# Mutations in a minibinder designed against an LprI-domain protein

The target was a lysozyme inhibitor LprI N-terminal domain-containing protein from Sphingomonas sp. Leaf17: MTAETTRRALLGAMATAPAGLVATPAFAAASSGIEASFTEWKAARKACDTATEGWEDDHPGWKRMSDAEDIILDTRLTGARVAEMRLWIGLAFNADTTRQCEAIWSEDFGWMLANVDQFDSSEYRMILAIKALRGEKVA

The starting binder, a 94-residue miniprotein, was the first parent: SEGKEALKSFLSIFDDDSKEDAKEFLEELIEKGIKAYAKRNKGKSPEEIKQDERFKKWMVSIISAVLSEFGIDVSPEDLYKALKILLSELEEIQ

Backbone model:
């Protein structure tokens, strides 16, 4: 079984959720756990990268970002998608330009791969790891 | 010794001609981690960050995730030991 098969099963479960359940704790948590945490991470990352002023240490966006990171990095779930999320988090450590930041929180892997010469050695190797996880035909 | 074995296993994912580059990869990732952590902890110097236990645990989690995707299973304890060695080496670089 692959991460794609697991994802289809989760989406199917969401579509068949019991009537009257909107964002119920049990179903929403099961289907939205890791993906929702990564969505939160991307949103917090975007807010940080587009802020008009740098965030102070106590800015709640840092906690929002850190809470999502902790969930993704500590999860026992396995699969290519979880692995990819962890690599995106690593890539975000020192994204230097507006376009690099945008590619990360929008998951624009096609742009990342086409522009690898803008990244240093460690970033390049993480990009290659994502390429392998995506099956090499990511362009 | 156990940390070095874990690092050598990770380095062997890259071919033998790239082992120096793989060590450089880890050092670069740690340096970037220090910079990223500093953005959330502006009152701490790089030296204070390197000694910060939360930072070290955070980096162990990231490095473990990277290593795991290349098929290297290293205990958090061994990674922590390896990280301390790499941080002391980075002291000379910075």
């Amino acid at each position: 079984m692959t991460a794609e098969t697991t994802r289809r099963a989760l989406l199917g479960a969401m579509a068949t959720a019991p009537a009257g359940l909107v964002a119920t704790p049990a179903f929403a948590a099961a289907s939205s756990g890791i993906e929702a945490s990564f969505t939160e991470w991307k949103a917090a990352r975007k807010a940080c990268d587009t802020a008009t002023e740098g965030w102070e240490d106590d800015h709640p966006g840092w906690k929002r970002m850190s809470d999502a990171e902790d969930i993704i990095l500590d999860t026992r779930l396995t699969g290519a998608r979880v692995a990819e999320m962890r690599l995106w988090i690593g890539l975000a450590f020192n994204a230097d330009t507006t376009r690099q930041c945008e590619a990360i929180w929008s998951e624009d892997f096609g742009w990342m791969l086409a522009n690898v010469d803008q990244f240093d050695s460690s970033e390049y190797r993480m990009i290659l790891a994502i390429k392998a996880l995506r099956g090499e035909k990511v362009a | 010794s156990e940390g070095k074995e874990a690092l050598k296993s990770f380095l062997s994912i890259f071919d033998d001609d790239s082992k120096e580059d793989a060590k450089e990869f880890l050092e670069e990732l740690i340096e970037k981690g220090i910079k990223a952590y500093a953005k959330r902890n502006k009152g701490k110097s790089p030296e204070e960050i390197k000694q910060d236990e939360r930072f070290k645990k955070w980096m162990v989690s990231i490095i473990s995730a990277v290593l795991s995707e290349f098929g290297i299973d290293v205990s958090p304890e061994d990674l922590y030991k390896a990280l301390k060695i790499l941080l002391s080496e980075l002291e000379e670089i910075q």

The binder's second and fourth helices met a largely helical site, where the target's hydrophobic Leu73, Leu87 and Phe93 lay among charged residues such as Glu69, Asp120, Glu123 and Arg125. All structures and effects on binding are a prediction model's presumably reasonable guesses, and none was measured. Every mutation was made in the binder, on the best design so far, called the parent.

(1) K32R underperformed severely in silico. Lys32, in helix 2, had packed against target Phe93 and Asn94 and formed salt bridges with Asp120 and Glu123. Arginine kept the charge, yet the mutant could not be placed reliably, suggesting that its broader tip fitted poorly.

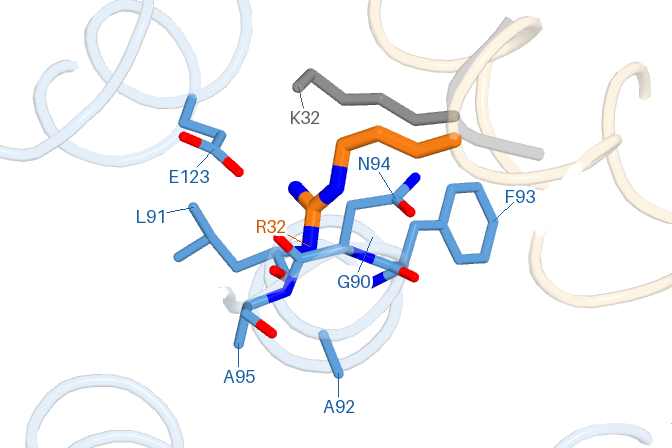
K32R overlaid on the parent's pose near target Phe93, Asn94 and Glu123, with the old side chain gray, the new one orange and target residues blue. Here and below, any dashes link polar atoms that lie close in one sampled model; the description keeps to bonds found in a majority of the models.

(2) F25E, E28P and K32N together came out far behind in the prediction, with no dependable pose. In helix 2, Phe25 had rested on target Ser122 and Arg125, and Glu28 had hydrogen-bonded to the Ser122 backbone. Burying a charge, distorting the helix with proline or losing the lysine's salt bridges could each have been responsible.

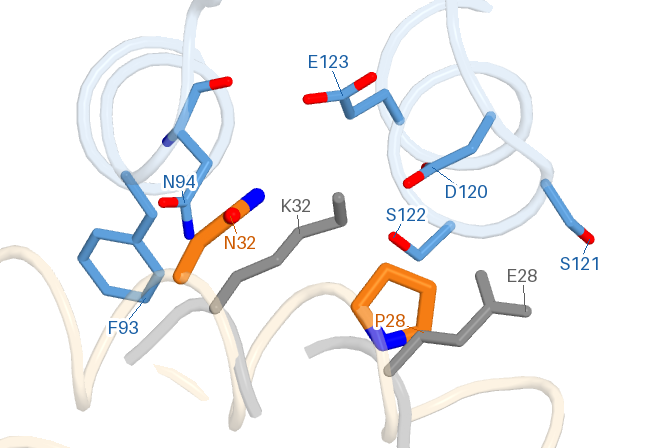
K32N and E28P on the parent's pose, near target Asn94, Asp120, Ser122 and Glu123.

(3) The calculation strongly disfavored R40Q, A65M and F70H, leaving the binder's placement uncertain. Arg40, in helix 2, had packed on target Trp62, hydrogen-bonded to Ser66 and paired with Glu69. In helix 4, Ala65 had touched target Arg86, while Phe70 had no lasting contact. Lost charge or crowding by methionine may have contributed.

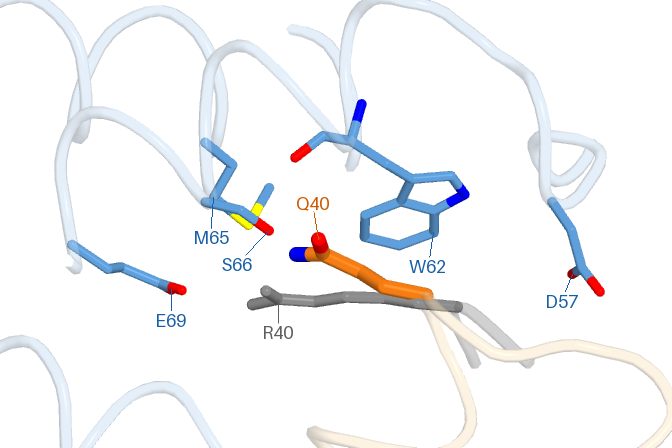
R40Q on the parent's pose, near target Trp62, Ser66 and Glu69.

(4) R40H alone was far inferior by the score and gave no convincing complex. Shorter and mostly neutral, histidine probably could not replace the arginine's salt bridge to target Glu69.

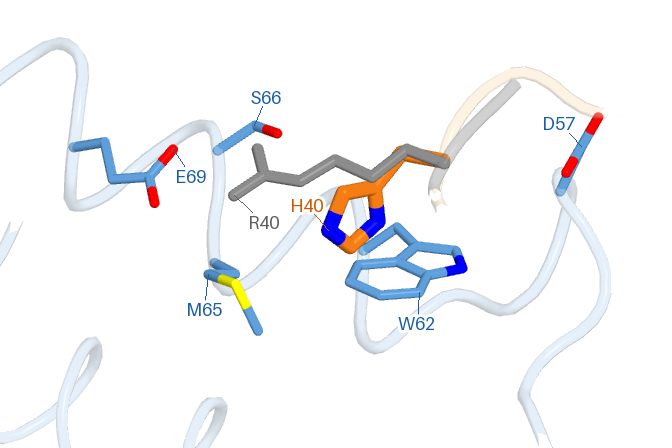
R40H on the parent's pose, beside target Trp62, Ser66 and Glu69.

(5) With K39L, R40Y and E69D, binding became much less likely, by the model, and no reliable pose emerged. Binder Lys39 in helix 2 and Glu69 in helix 4 had only grazed the target, making the loss of Arg40 a plausible but unproven cause.

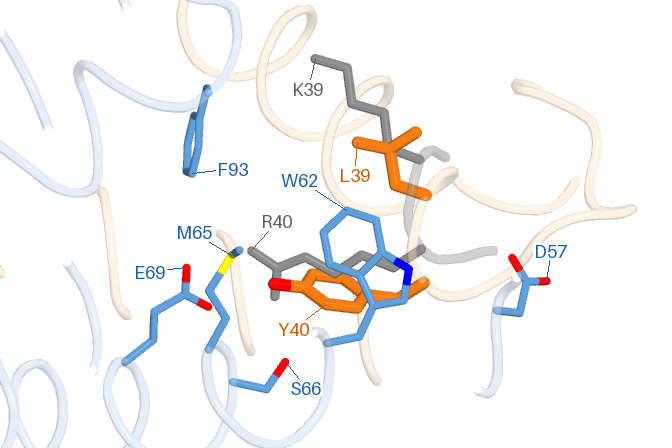
R40Y and K39L on the parent's pose, near target Asp57, Trp62 and Glu69.

(6) F25Q fell far behind in the prediction, without a settled placement. The phenyl ring had covered target Ser122 and Arg125, a surface that polar glutamine presumably packed against less well.

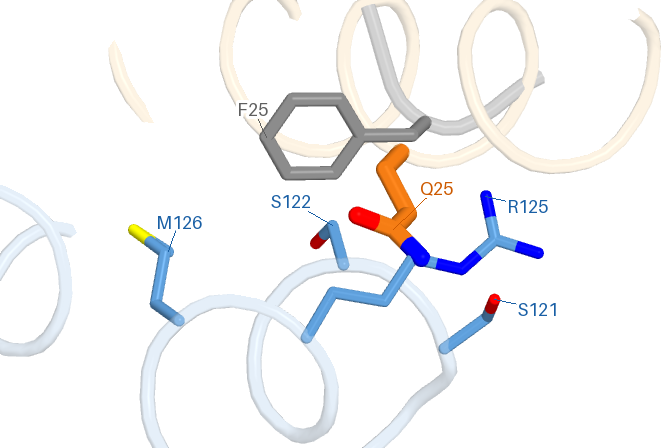
F25Q on the parent's pose, beside target Ser122 and Arg125.

(7) K32Y, R40L and W58M underperformed heavily in silico, and their contacts could not be determined. The mutant removed both helix 2 charges that had paired with target acids, along with the helix 4 tryptophan resting on target Phe93. Their separate effects were unresolved.

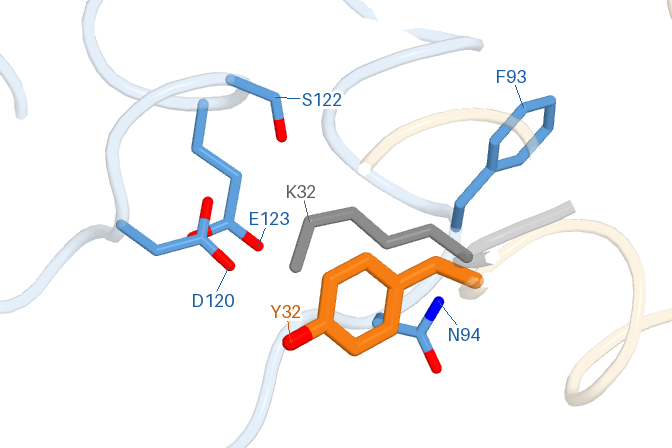
K32Y on the parent's pose, near target Phe93, Asp120 and Glu123.

(8) W58K greatly outperformed the parent in silico and replaced it. Where tryptophan had packed on target Phe93, lysine hydrogen-bonded to Ser66 and formed salt bridges with Glu69 and Asp70. A flexible cation apparently suited this acidic stretch of helix. The pose shifted too: binder Tyr37 reached target Trp62, while binder Leu29 and Lys32 left Phe93.

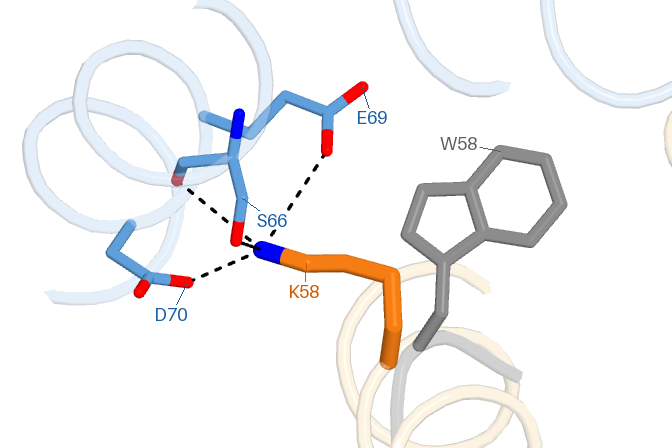
W58K with target Ser66, Glu69 and Asp70, the old binder overlaid on the new pose.

(9) K32R, M59R and S61I were far inferior by the score, yielding no trustworthy pose. Lys32 had by now engaged target Asp96 as well as Asp120 and Glu123. In helix 4, Met59 had packed on target Phe93, and Ser61 had brushed Leu73. K32R had already been costly alone, though charge beside Phe93 may also have hurt.

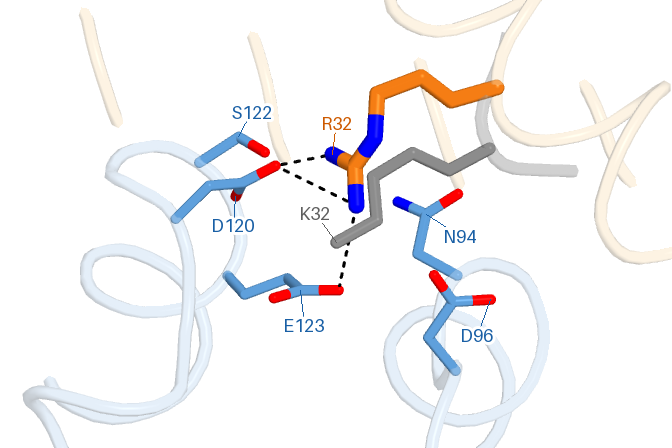
K32R near target Asp96, Asp120 and Glu123.

(10) K44M, R54E and E69V were strongly disfavored by the calculation. Binder Lys44, in a loop, and Arg54, in helix 4, had both paired with target Asp57. In the shifted pose, Met44 made no stable contact and Glu54 lay near the like-charged target Asp70. Val69 packed on target Ala129 and Leu133, giving up the glutamate's salt bridge to Arg86. The new packing seemingly could not offset the lost charge pairing.

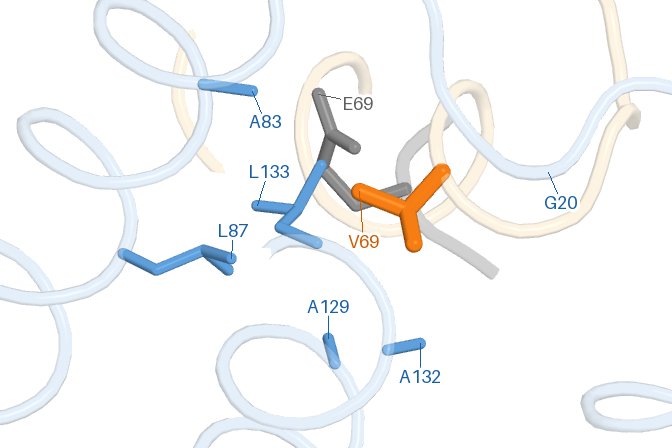
E69V near target Ala83, Ala129 and Leu133, the old binder overlaid on the new pose.

(11) F25M, L29I and E69D came out ahead in the prediction and became the parent. Each preserved its predecessor's contacts: Met25 with target Ser122 and Arg125, Ile29 with Asn94 and Ser122, and Asp69 with Ala83 and Arg86, salt bridge included. As the pose moved, binder Phe14 gained target Leu10 and Lys32 packed on Glu123, while binder Val66 and Phe70 left Met126. A better overall fit was plausible, but no single mutation could be credited.

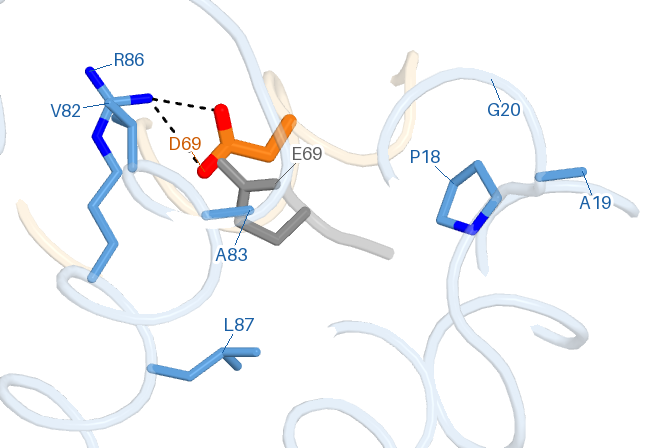
E69D near target Ala83, Arg86 and Leu87.

(12) D21E, R40Y and S68A made binding far less likely, by the model. Neither position 21 nor 68 held a steady contact before or after. Arg40, however, had paired with target Asp49, packed on Cys48 and hydrogen-bonded to the backbones of Trp55 and Ala95. In a displaced pose, tyrosine instead hydrogen-bonded to target Arg45 and packed on Trp62 and Met65, apparently a poor exchange.

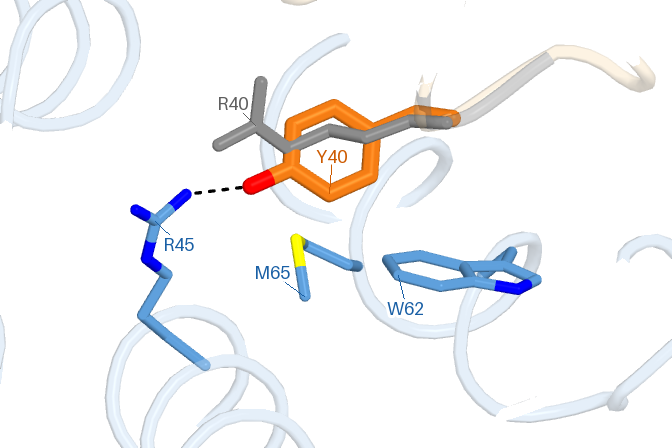
R40Y with target Arg45, Trp62 and Met65, the old binder overlaid on the new pose.

(13) R40Y alone underperformed in silico, though less severely. Tyrosine retained the contacts with target Cys48 and Trp55, added Trp62 and removed the like charge beside Arg45. But the Asp49 salt bridge became a hydrogen bond and the Ala95 bond disappeared, suggesting that arginine's charge and hydrogen bonding outweighed the extra packing.

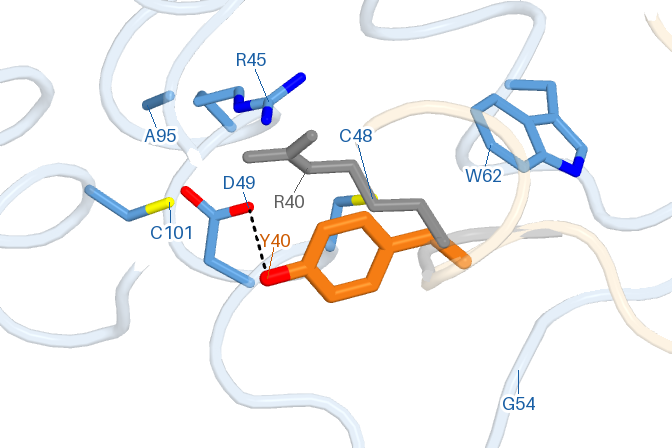
R40Y near target Arg45, Cys48, Asp49 and Trp62.

(14) M59L was inferior by the score. Both side chains packed on target Phe93, so the local contacts did not explain the result. Elsewhere, binder Ile72 lost target Leu10 and binder Arg40 packed against Arg45.

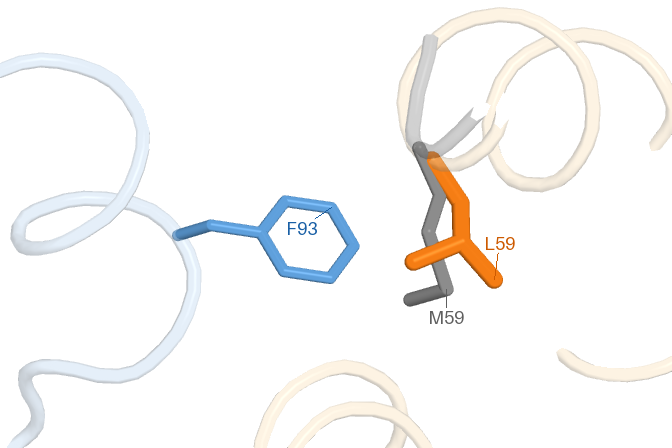
M59L beside target Phe93.

(15) S61K came out about level in the prediction, and the parent was retained. Serine had only skimmed target Leu73 and Asp74, whereas lysine packed on Leu73 and paired with Asp70 and Asp74. Binder Ile72 lost target Leu10. The added salt bridges may barely have repaid the cost of shedding water.

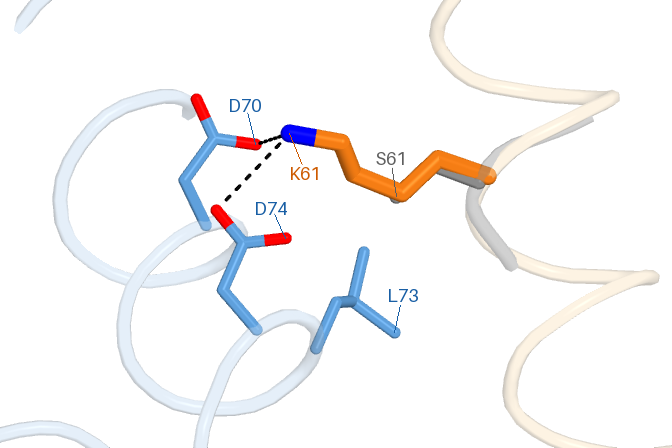
S61K near target Asp70, Leu73 and Asp74.

(16) The calculation disfavored R40Y, V66L and D69V. The pose shifted, and Tyr40 traded the arginine's polar network for packing on target Trp62 and Met65. In helix 4, Leu66 kept target Leu87 but exchanged Arg86 for Met126, while Val69 packed on Ala129 and Leu133 in place of Ala83 and Arg86. Losing the salt bridges at positions 40 and 69 probably outweighed these hydrophobic gains.

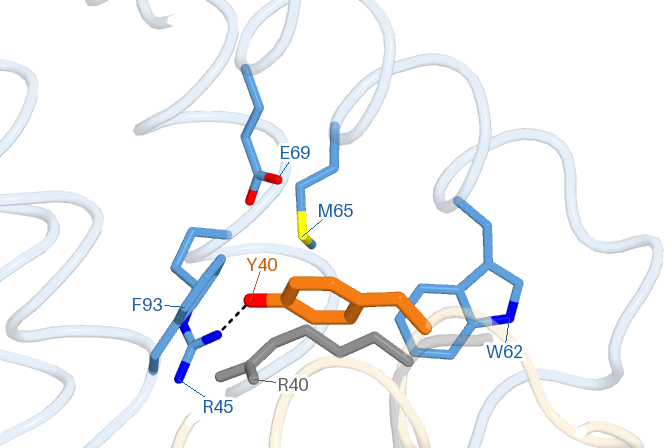
R40Y near target Arg45, Trp62 and Met65, the old binder overlaid on the new pose.

The best design was mutant 11, carrying F25M, L29I, W58K and E69D. It far outperformed the start in silico, and its interface was predicted with confidence: SEGKEALKSFLSIFDDDSKEDAKEMLEEIIEKGIKAYAKRNKGKSPEEIKQDERFKKKMVSIISAVLSDFGIDVSPEDLYKALKILLSELEEIQ

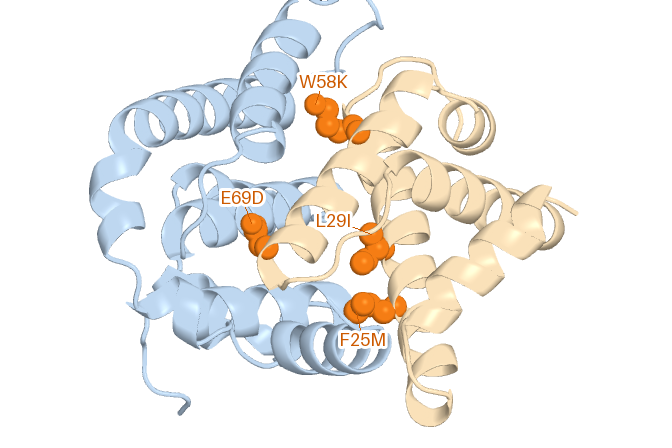
The final complex, with the target pale blue, the binder pale orange and side chains that differ from the start as orange spheres.

The predictions favored three cationic anchors on the binder: Lys32 against target Asp96, Asp120 and Glu123; Arg40 against Asp49; and Lys58 against Ser66, Glu69 and Asp70. An acid at binder position 69, facing target Arg86, also appeared useful, although it was never tested alone. Around these, the preferred design placed nonpolar side chains: methionine at 25 on target Ser122 and Arg125, Met59 and Ile62 on Phe93, Val66 and Phe70 on Leu87, and Phe14 on Leu10. The calculations argued against arginine at 32, histidine or tyrosine at 40, glutamine at 25, leucine at 59 and, more tentatively, trading established salt bridges for hydrophobic packing. Extra charge pairing at 61 offered no predicted advantage.